Q: The target is a TfoX/Sxy family protein from Rhodobacterales: MPKSDPDDLQSLRNIGPAMAQSLRKAGIKTASDLRELGADQAYIALLRSGVSPHFIMYYVLHMALQGRAWNDCKGAEKVQLRASFDQICNDHYDPDRSEFERQMDILGLRAK

The starting design is a 66-residue minibinder: PLFLSEAELEREIRRLAREIFEENDTDSVYEIDYREIIRRARRRGLDPDDVSEEVMAFFEERNRNQ

The two are predicted to dock like this:
Amino acid sequence: MPKSDPDDLQSLRNIGPAMAQSLRKAGIKTASDLRELGADQAYIALLRSGVSPHFIMYYVLHMALQGRAWNDCKGAEKVQLRASFDQICNDHYDPDRSEFERQMDILGLRAK
Amino acid sequence: PLFLSEAELEREIRRLAREIFEENDTDSVYEIDYREIIRRARRRGLDPDDVSEEVMAFFEERNRNQ
């Protein structure tokens, strides 16, 4: 059953099933959790959980927390978000962790 | 100057995004290798962000019923 909880992640604009699943895997289970963390910390948590860098995923979170459609992100705002995204990835993305998570998905998650 | 008009760029972006969307049997743009989207966009002289956004739009349209 889809969630009827008003604090469900999918109650947020732009947050569909795929994003919600990724957020839960990263330990972000509710809209309140996401709001408390903010977009940058949430994205860092996603990277640490093994998500590969996707610029869209990053700015969709920013737009969701502002209640704006993701495709409203344009121009100077988008340039600024790209700079922040690149910095976050430089500081927090670990390709070896991403490979480890892929191996765990192949070998461990299906067995356990 | 050798450049595409805005309308021509939009058509090329949509065309590449459709190819990427149709090539991938996934539920989400987030499951497609973002580095591959960048590489393919740049080969055609297209903005990778514009291509990625259009791919996401295709997924959103399909996934509206999930």

Where do they meet?

A: The binder covers a hydrophobic patch of target M19, F55, I56, M57, Y59, V60 and W70, and makes polar contacts that include target H54, K78 and R82. It uses a loop, its second helix and its third. Every structure and verdict on binding here is computed, and none is measured.

Q: What do the binder replacements Y30D, D49E and E53K do?

A: Loop residue Y30 lies against target M19, I56 and M57, while D49 and E53 form salt bridges with target R82 and K78, respectively. The step is predicted to be very harmful, leaving no reliable pose. It probably puts charge on a hydrophobic surface and turns attraction to K78 into repulsion.

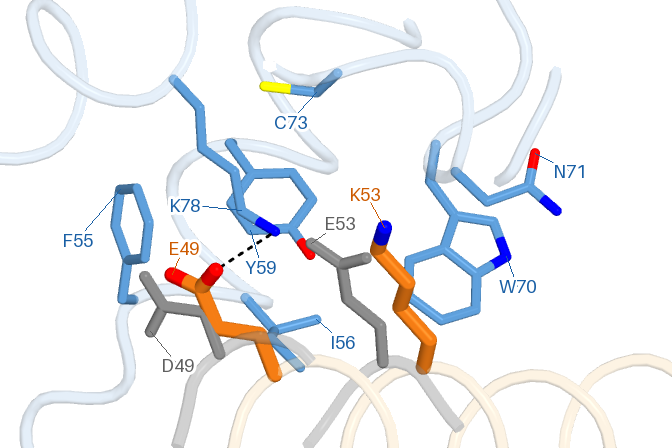
E53K and D49E near target F55, Y59 and K78, with old side chains gray, new ones orange and target residues blue. Each close-up shows one of several predicted models, with close polar atoms joined by dashes; some don't hold up in repeat predictions, and the text doesn't count them.

Q: What about E10A with M56Q?

A: E10, in the first helix, has no lasting target contact; M56, in the third, rests on target I56, V60 and W70. This variant is predicted to bind more weakly, and its placement is uncertain. Glutamine is more polar than methionine, but neither replacement can be singled out.

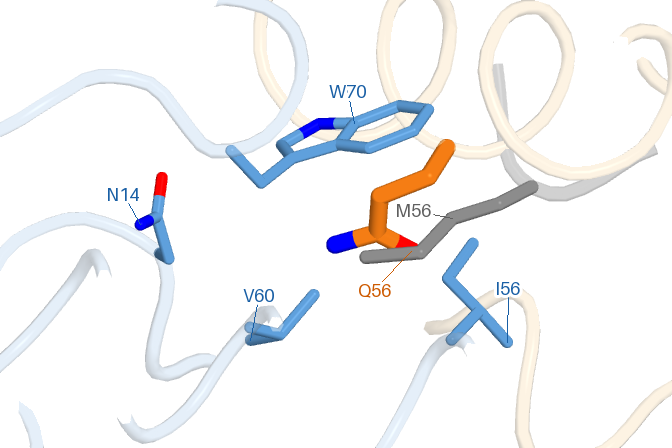
M56Q beside target I56, V60 and W70.

Q: And M56R with E60V?

A: Besides M56, this changes E60, which leans on target W70 and hydrogen-bonds to it. The pair is predicted to be deleterious, with no dependable pose. Arginine may sit poorly among hydrophobic groups, and valine's side chain cannot hydrogen-bond.

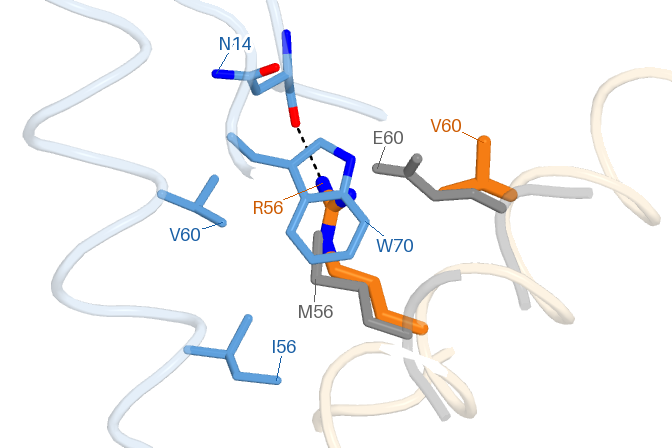
M56R and E60V near target I56, V60 and W70.

Q: How do D33E, D50H and A57F fare?

A: D33 grazes target H54, D50 pairs with target K78, and A57 touches target W70. The step is predicted to be neutral, so the start remains the working design. F57 reaches target W70 and N71, but H50 loses the salt bridge and E53 stops packing against target Y59. Gains and losses may cancel.

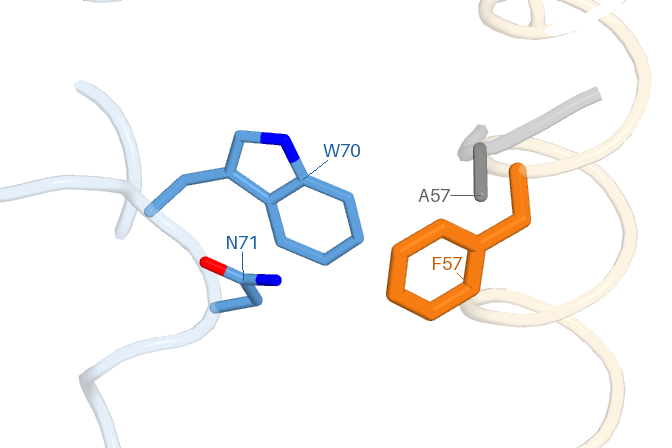
A57F beside target W70 and N71.

Q: What happens with Y30Q, D49N and E60R?

A: Y30 covers the patch around target M19, D49 meets target F55 and R82, and E60 holds target W70. Much weaker binding is predicted, and no pose is trustworthy. Losing an aromatic ring and two interface acids together is the likely cause.

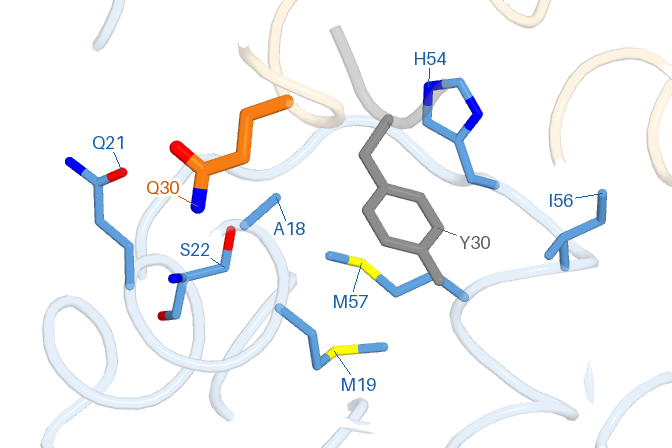
Y30Q, overlaid on the earlier pose, near target M19, I56 and M57.

Q: And Y30F, Y34P and E60D?

A: Y30 and E60 sit as before. Y34, in the second helix, lies along target P53, H54 and F55 and hydrogen-bonds to target R82. This variant is predicted to bind far more tightly and becomes the working design. F30 keeps tyrosine's partners and adds target H54, P34 fits against target S52 and H54, and D60 retains the hydrogen bond to W70. Binder E31 also gains target A18. A ring without a hydroxyl may suit the nonpolar patch, and proline may stiffen the backbone, though their contributions are not separated.

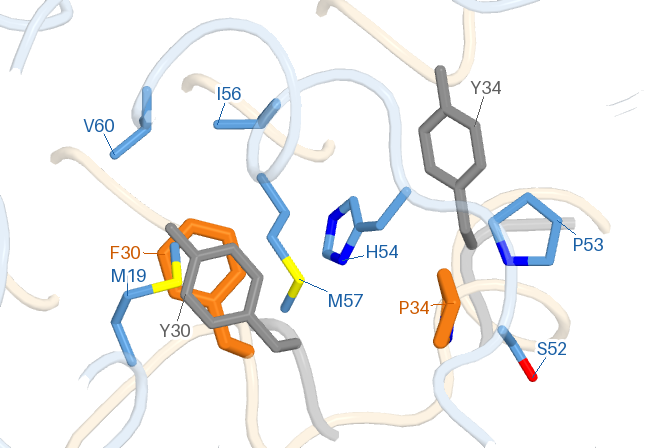
Y30F and Y34P among target M19, S52, H54, I56 and M57.

Q: What comes of V29A, D49F and D60K?

A: V29 brushes target H54, D49 pairs with target R82, and D60 hydrogen-bonds to target W70. The result is far inferior by the score and cannot be placed reliably. Phenylalanine cannot keep the salt bridge, and lysine cannot accept a hydrogen bond from tryptophan, which may explain it.

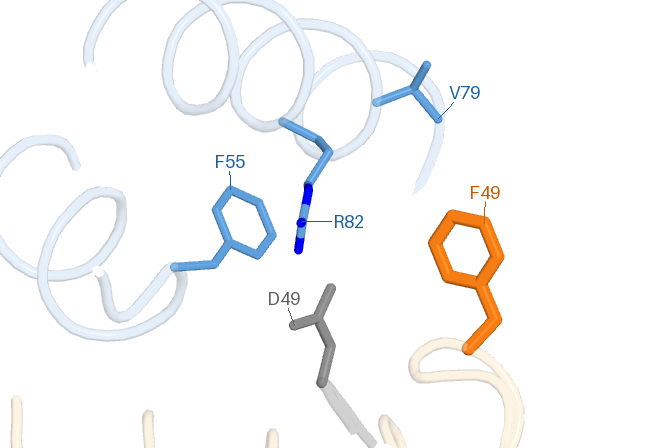
D49F, overlaid on the earlier pose, near target F55 and R82.

Q: How about L9A and A57L?

A: L9, in the first helix, has no steady partner on the target, and A57 now only skims target W70. The step is predicted to be helpful, and both replacements are kept. L57 packs against W70 while A9 stays out of contact, so better coverage of the tryptophan ring is the plausible, though unisolated, reason.

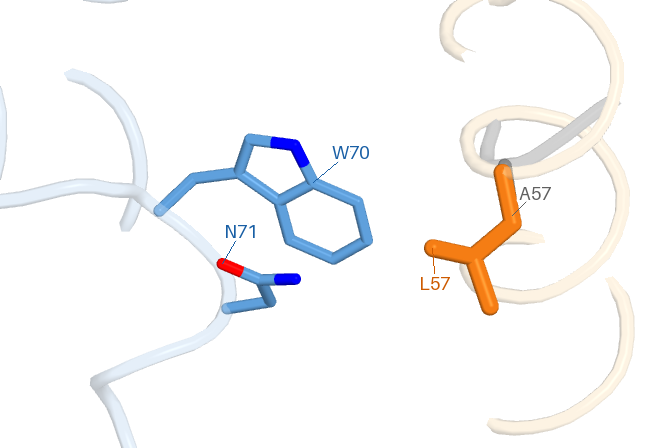
A57L beside target W70 and N71.

Q: And E19M with V55I?

A: Neither E19, in the first helix, nor V55, in the third, steadily touches the target. The pair is predicted to be harmful. The new residues also stay off the interface, so contacts do not explain this.

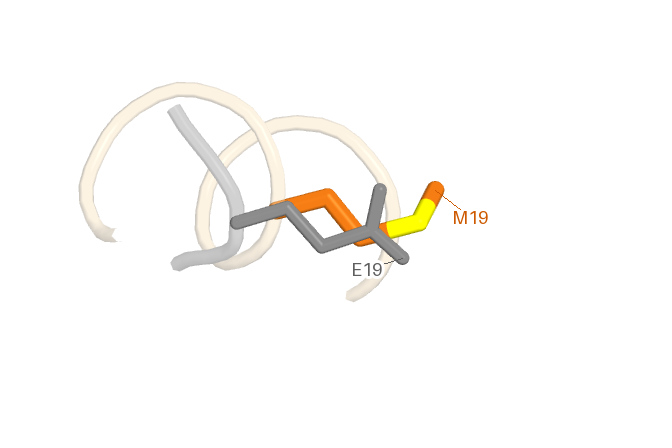
E19M, with no target residue close enough to draw.

Q: What do P34Q, I37T and E53Y do?

A: P34 sits on target S52 and H54, and I37 grazes H54. E53 lies against target I56, Y59 and W70, hydrogen-bonding to Y59 and pairing with target K78. Predicted binding is much weaker, with no settled pose. Tyrosine cannot supply glutamate's charge, and losing proline may also loosen the fit.

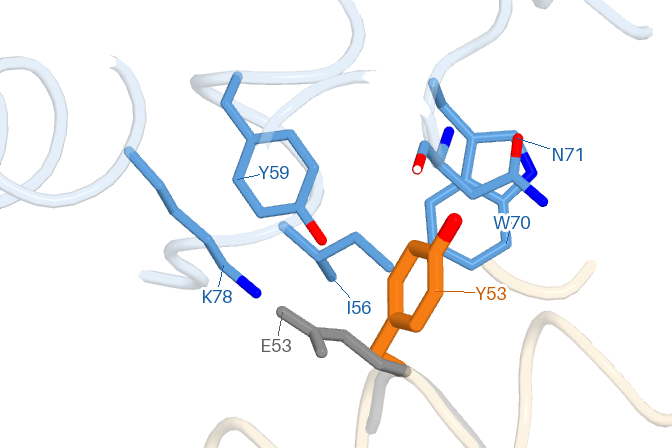
E53Y, overlaid on the earlier pose, near target Y59, W70 and K78.

Q: What about I38T, M56Q and N63K?

A: I38 just reaches target P53, M56 covers target I56, V60 and W70, and N63 has no lasting contact. Together they are predicted to be harmless, but are not carried forward. T38 and K63 are out of contact, Q56 keeps only W70, and E53 loses target I56. Binder V29 settles onto target H54 and I56, perhaps compensating.

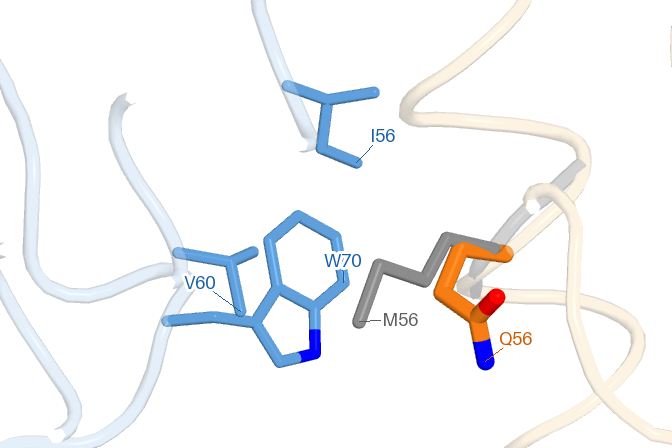
M56Q near target I56, V60 and W70.

Q: And T26V, M56Q and F58L?

A: M56 has those same three partners, while T26 in the loop and F58 in the third helix have none that persist. This variant is superior by the score and becomes the working design. Q56 lies against target I56 and W70, and I56 gains binder V29 while losing E53. V26 and L58 stay off the target. Since M56Q has now accompanied three different outcomes, its companions probably matter, possibly through the binder's own shape.

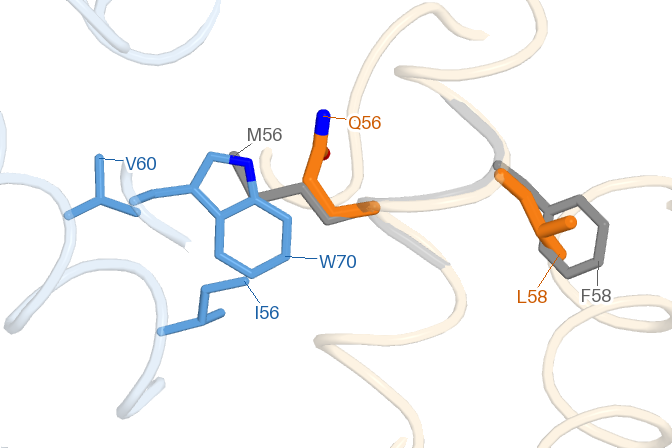
M56Q and F58L with target I56, V60 and W70.

Q: How do F30L and R35S fare?

A: F30 spans target M19, I56, M57 and V60. R35, in the second helix, touches target S52 and pairs with target E99, though close to the target's like-charged R102. The step is predicted to be strongly deleterious. L30 reaches only M19 and M57, and S35 loses contact. Both the reduced coverage and the missing salt bridge may contribute.

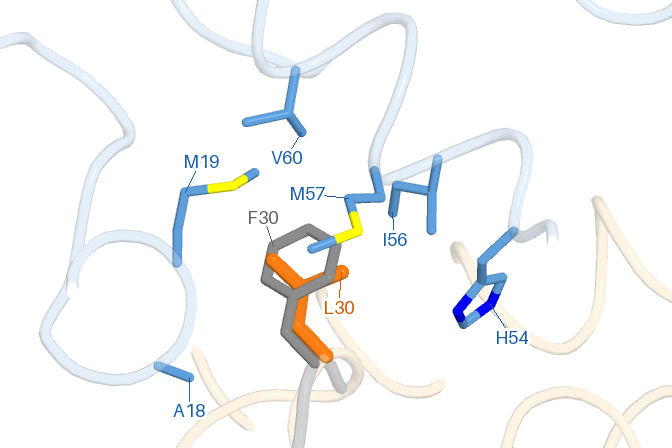
F30L among target M19, I56, M57 and V60.

Q: What about I38T with V55I?

A: I38 brushes target P53, and V55 is off the interface. The pair is predicted to be neutral, and the working design stands. Neither new residue holds a target contact. The touch on P53 thus seems dispensable, and E19M becomes the likelier cause of the earlier loss with V55I, although the background differs.

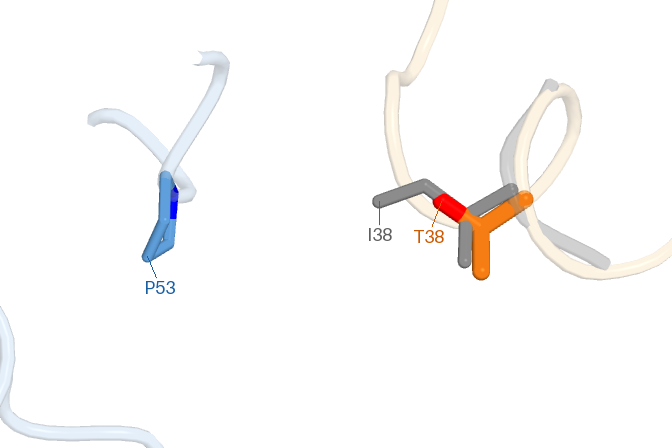
I38T beside target P53.

Q: And R14L, I38T and L57F?

A: R14, in the first helix, lacks a steady target contact, I38 skims target P53, and L57 rests on target W70. The variant is predicted to bind more weakly. F57 only grazes W70, although V29 gains target H54. Phenylalanine could pack there in the starting design, so it may simply fit less well than leucine in this one; R14L could also contribute.

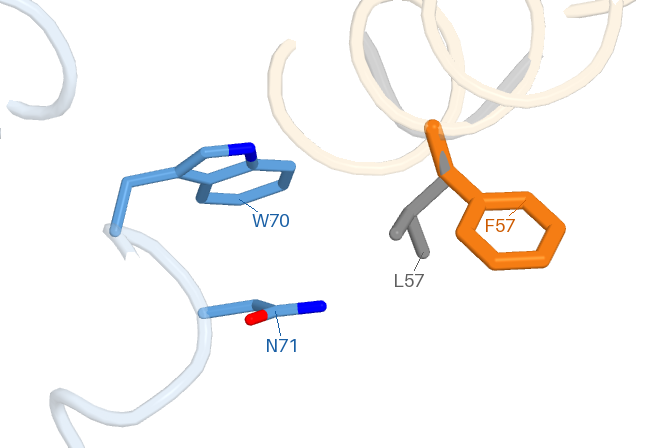
L57F beside target W70 and N71.

Q: What happens with V29T, F30V and Q56R?

A: All three original residues touch target I56; F30 also covers target M19, M57 and V60, and Q56 meets target W70. The step is predicted to be very harmful, and no reliable pose emerges. Valine is probably too short to replace the ring, while threonine and arginine bring polarity and charge to a hydrophobic surface.

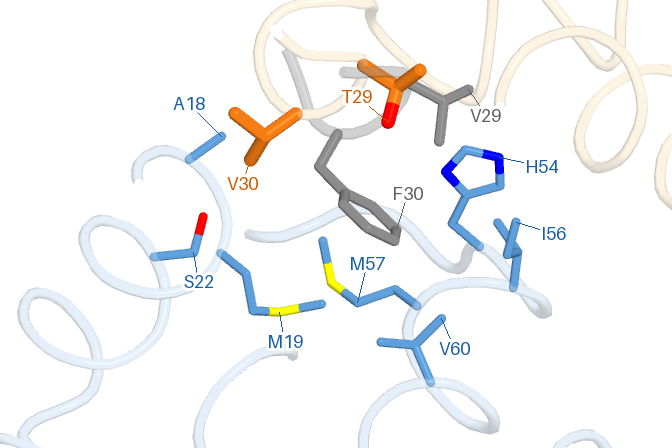
F30V and V29T, overlaid on the earlier pose, near target M19, I56 and M57.

Q: How about V29T, I37L and L57F?

A: V29 rests on target I56, I37 lightly touches target H54, and L57 covers target W70. By the score, this variant is far inferior. The binder adopts another pose, with a backbone hydrogen bond between T29 and target R13, L37 on target I56, and F57 out of contact. Disturbing two hydrophobic contacts may let it slip.

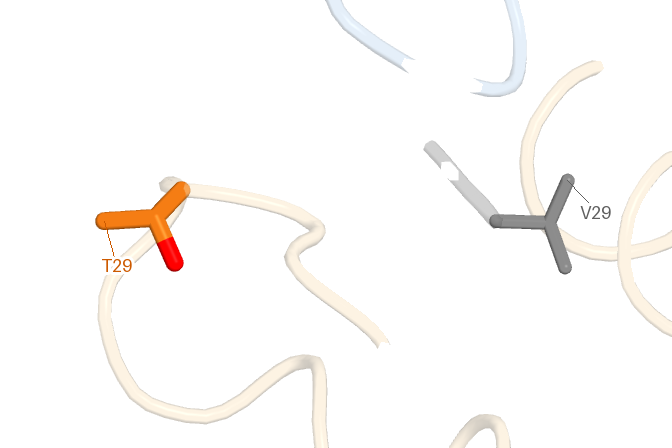
V29T, with the old binder overlaid on the new pose and no target residue close enough to draw.

Q: And E31L, S52K and E53L?

A: E31 touches target A18, and binder S52 hydrogen-bonds to target H54. E53 engages target Y59, W70 and K78. The step is predicted to be deleterious. The pose changes: L31 and K52 lose contact, and L53 moves onto target I56 and M57. The lost polar bonds probably help set the binder's orientation.

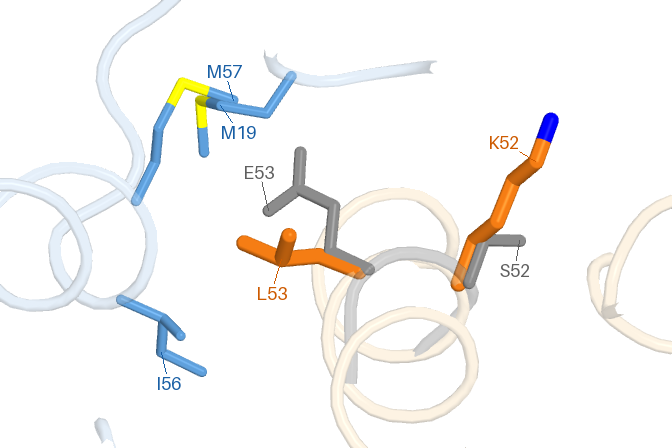
E53L and S52K near target M19, I56 and M57, with the old binder overlaid on the new pose.

Q: Which design is best overall?

A: The working design carrying L9A, T26V, Y30F, Y34P, M56Q, A57L, F58L and E60D. It is predicted to bind far more tightly than the start, with a confidently modelled interface.

Its sequence is: PLFLSEAEAEREIRRLAREIFEENDVDSVFEIDPREIIRRARRRGLDPDDVSEEVQLLFDERNRNQ

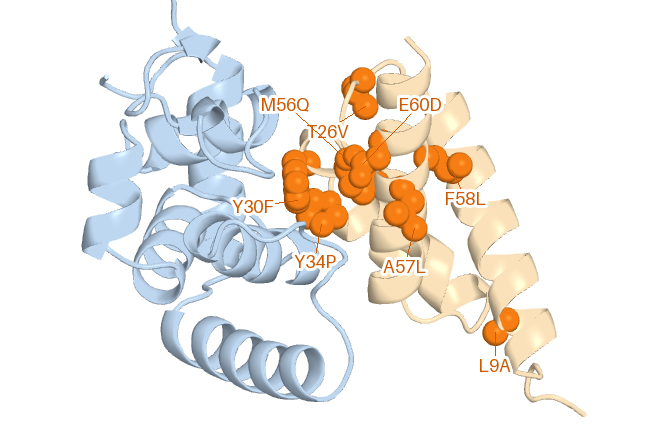
The final complex, with the target pale blue, the binder pale orange and side chains that differ from the start as orange spheres.

Q: What does this target want from a binder?

A: The predictions favor two hydrophobic anchors. One is phenylalanine at binder position 30, across target M19, I56, M57 and V60, with binder V29 alongside. The other is leucine at 57 on target W70, next to an uncharged methionine or glutamine at 56. Proline at 34 appears to suit the target's S52 and H54.

Around these, they favor matched polar groups: D49 for target R82, E53 for target Y59 and K78, D60 for target W70, R35 for target E99, and binder S52 for target H54.

They disfavor smaller or charged side chains at 30, arginine at 56, and giving up the acids at 49, 53 or 60. Positions away from the interface can matter too. Because every step combines replacements, each single-position preference remains an inference.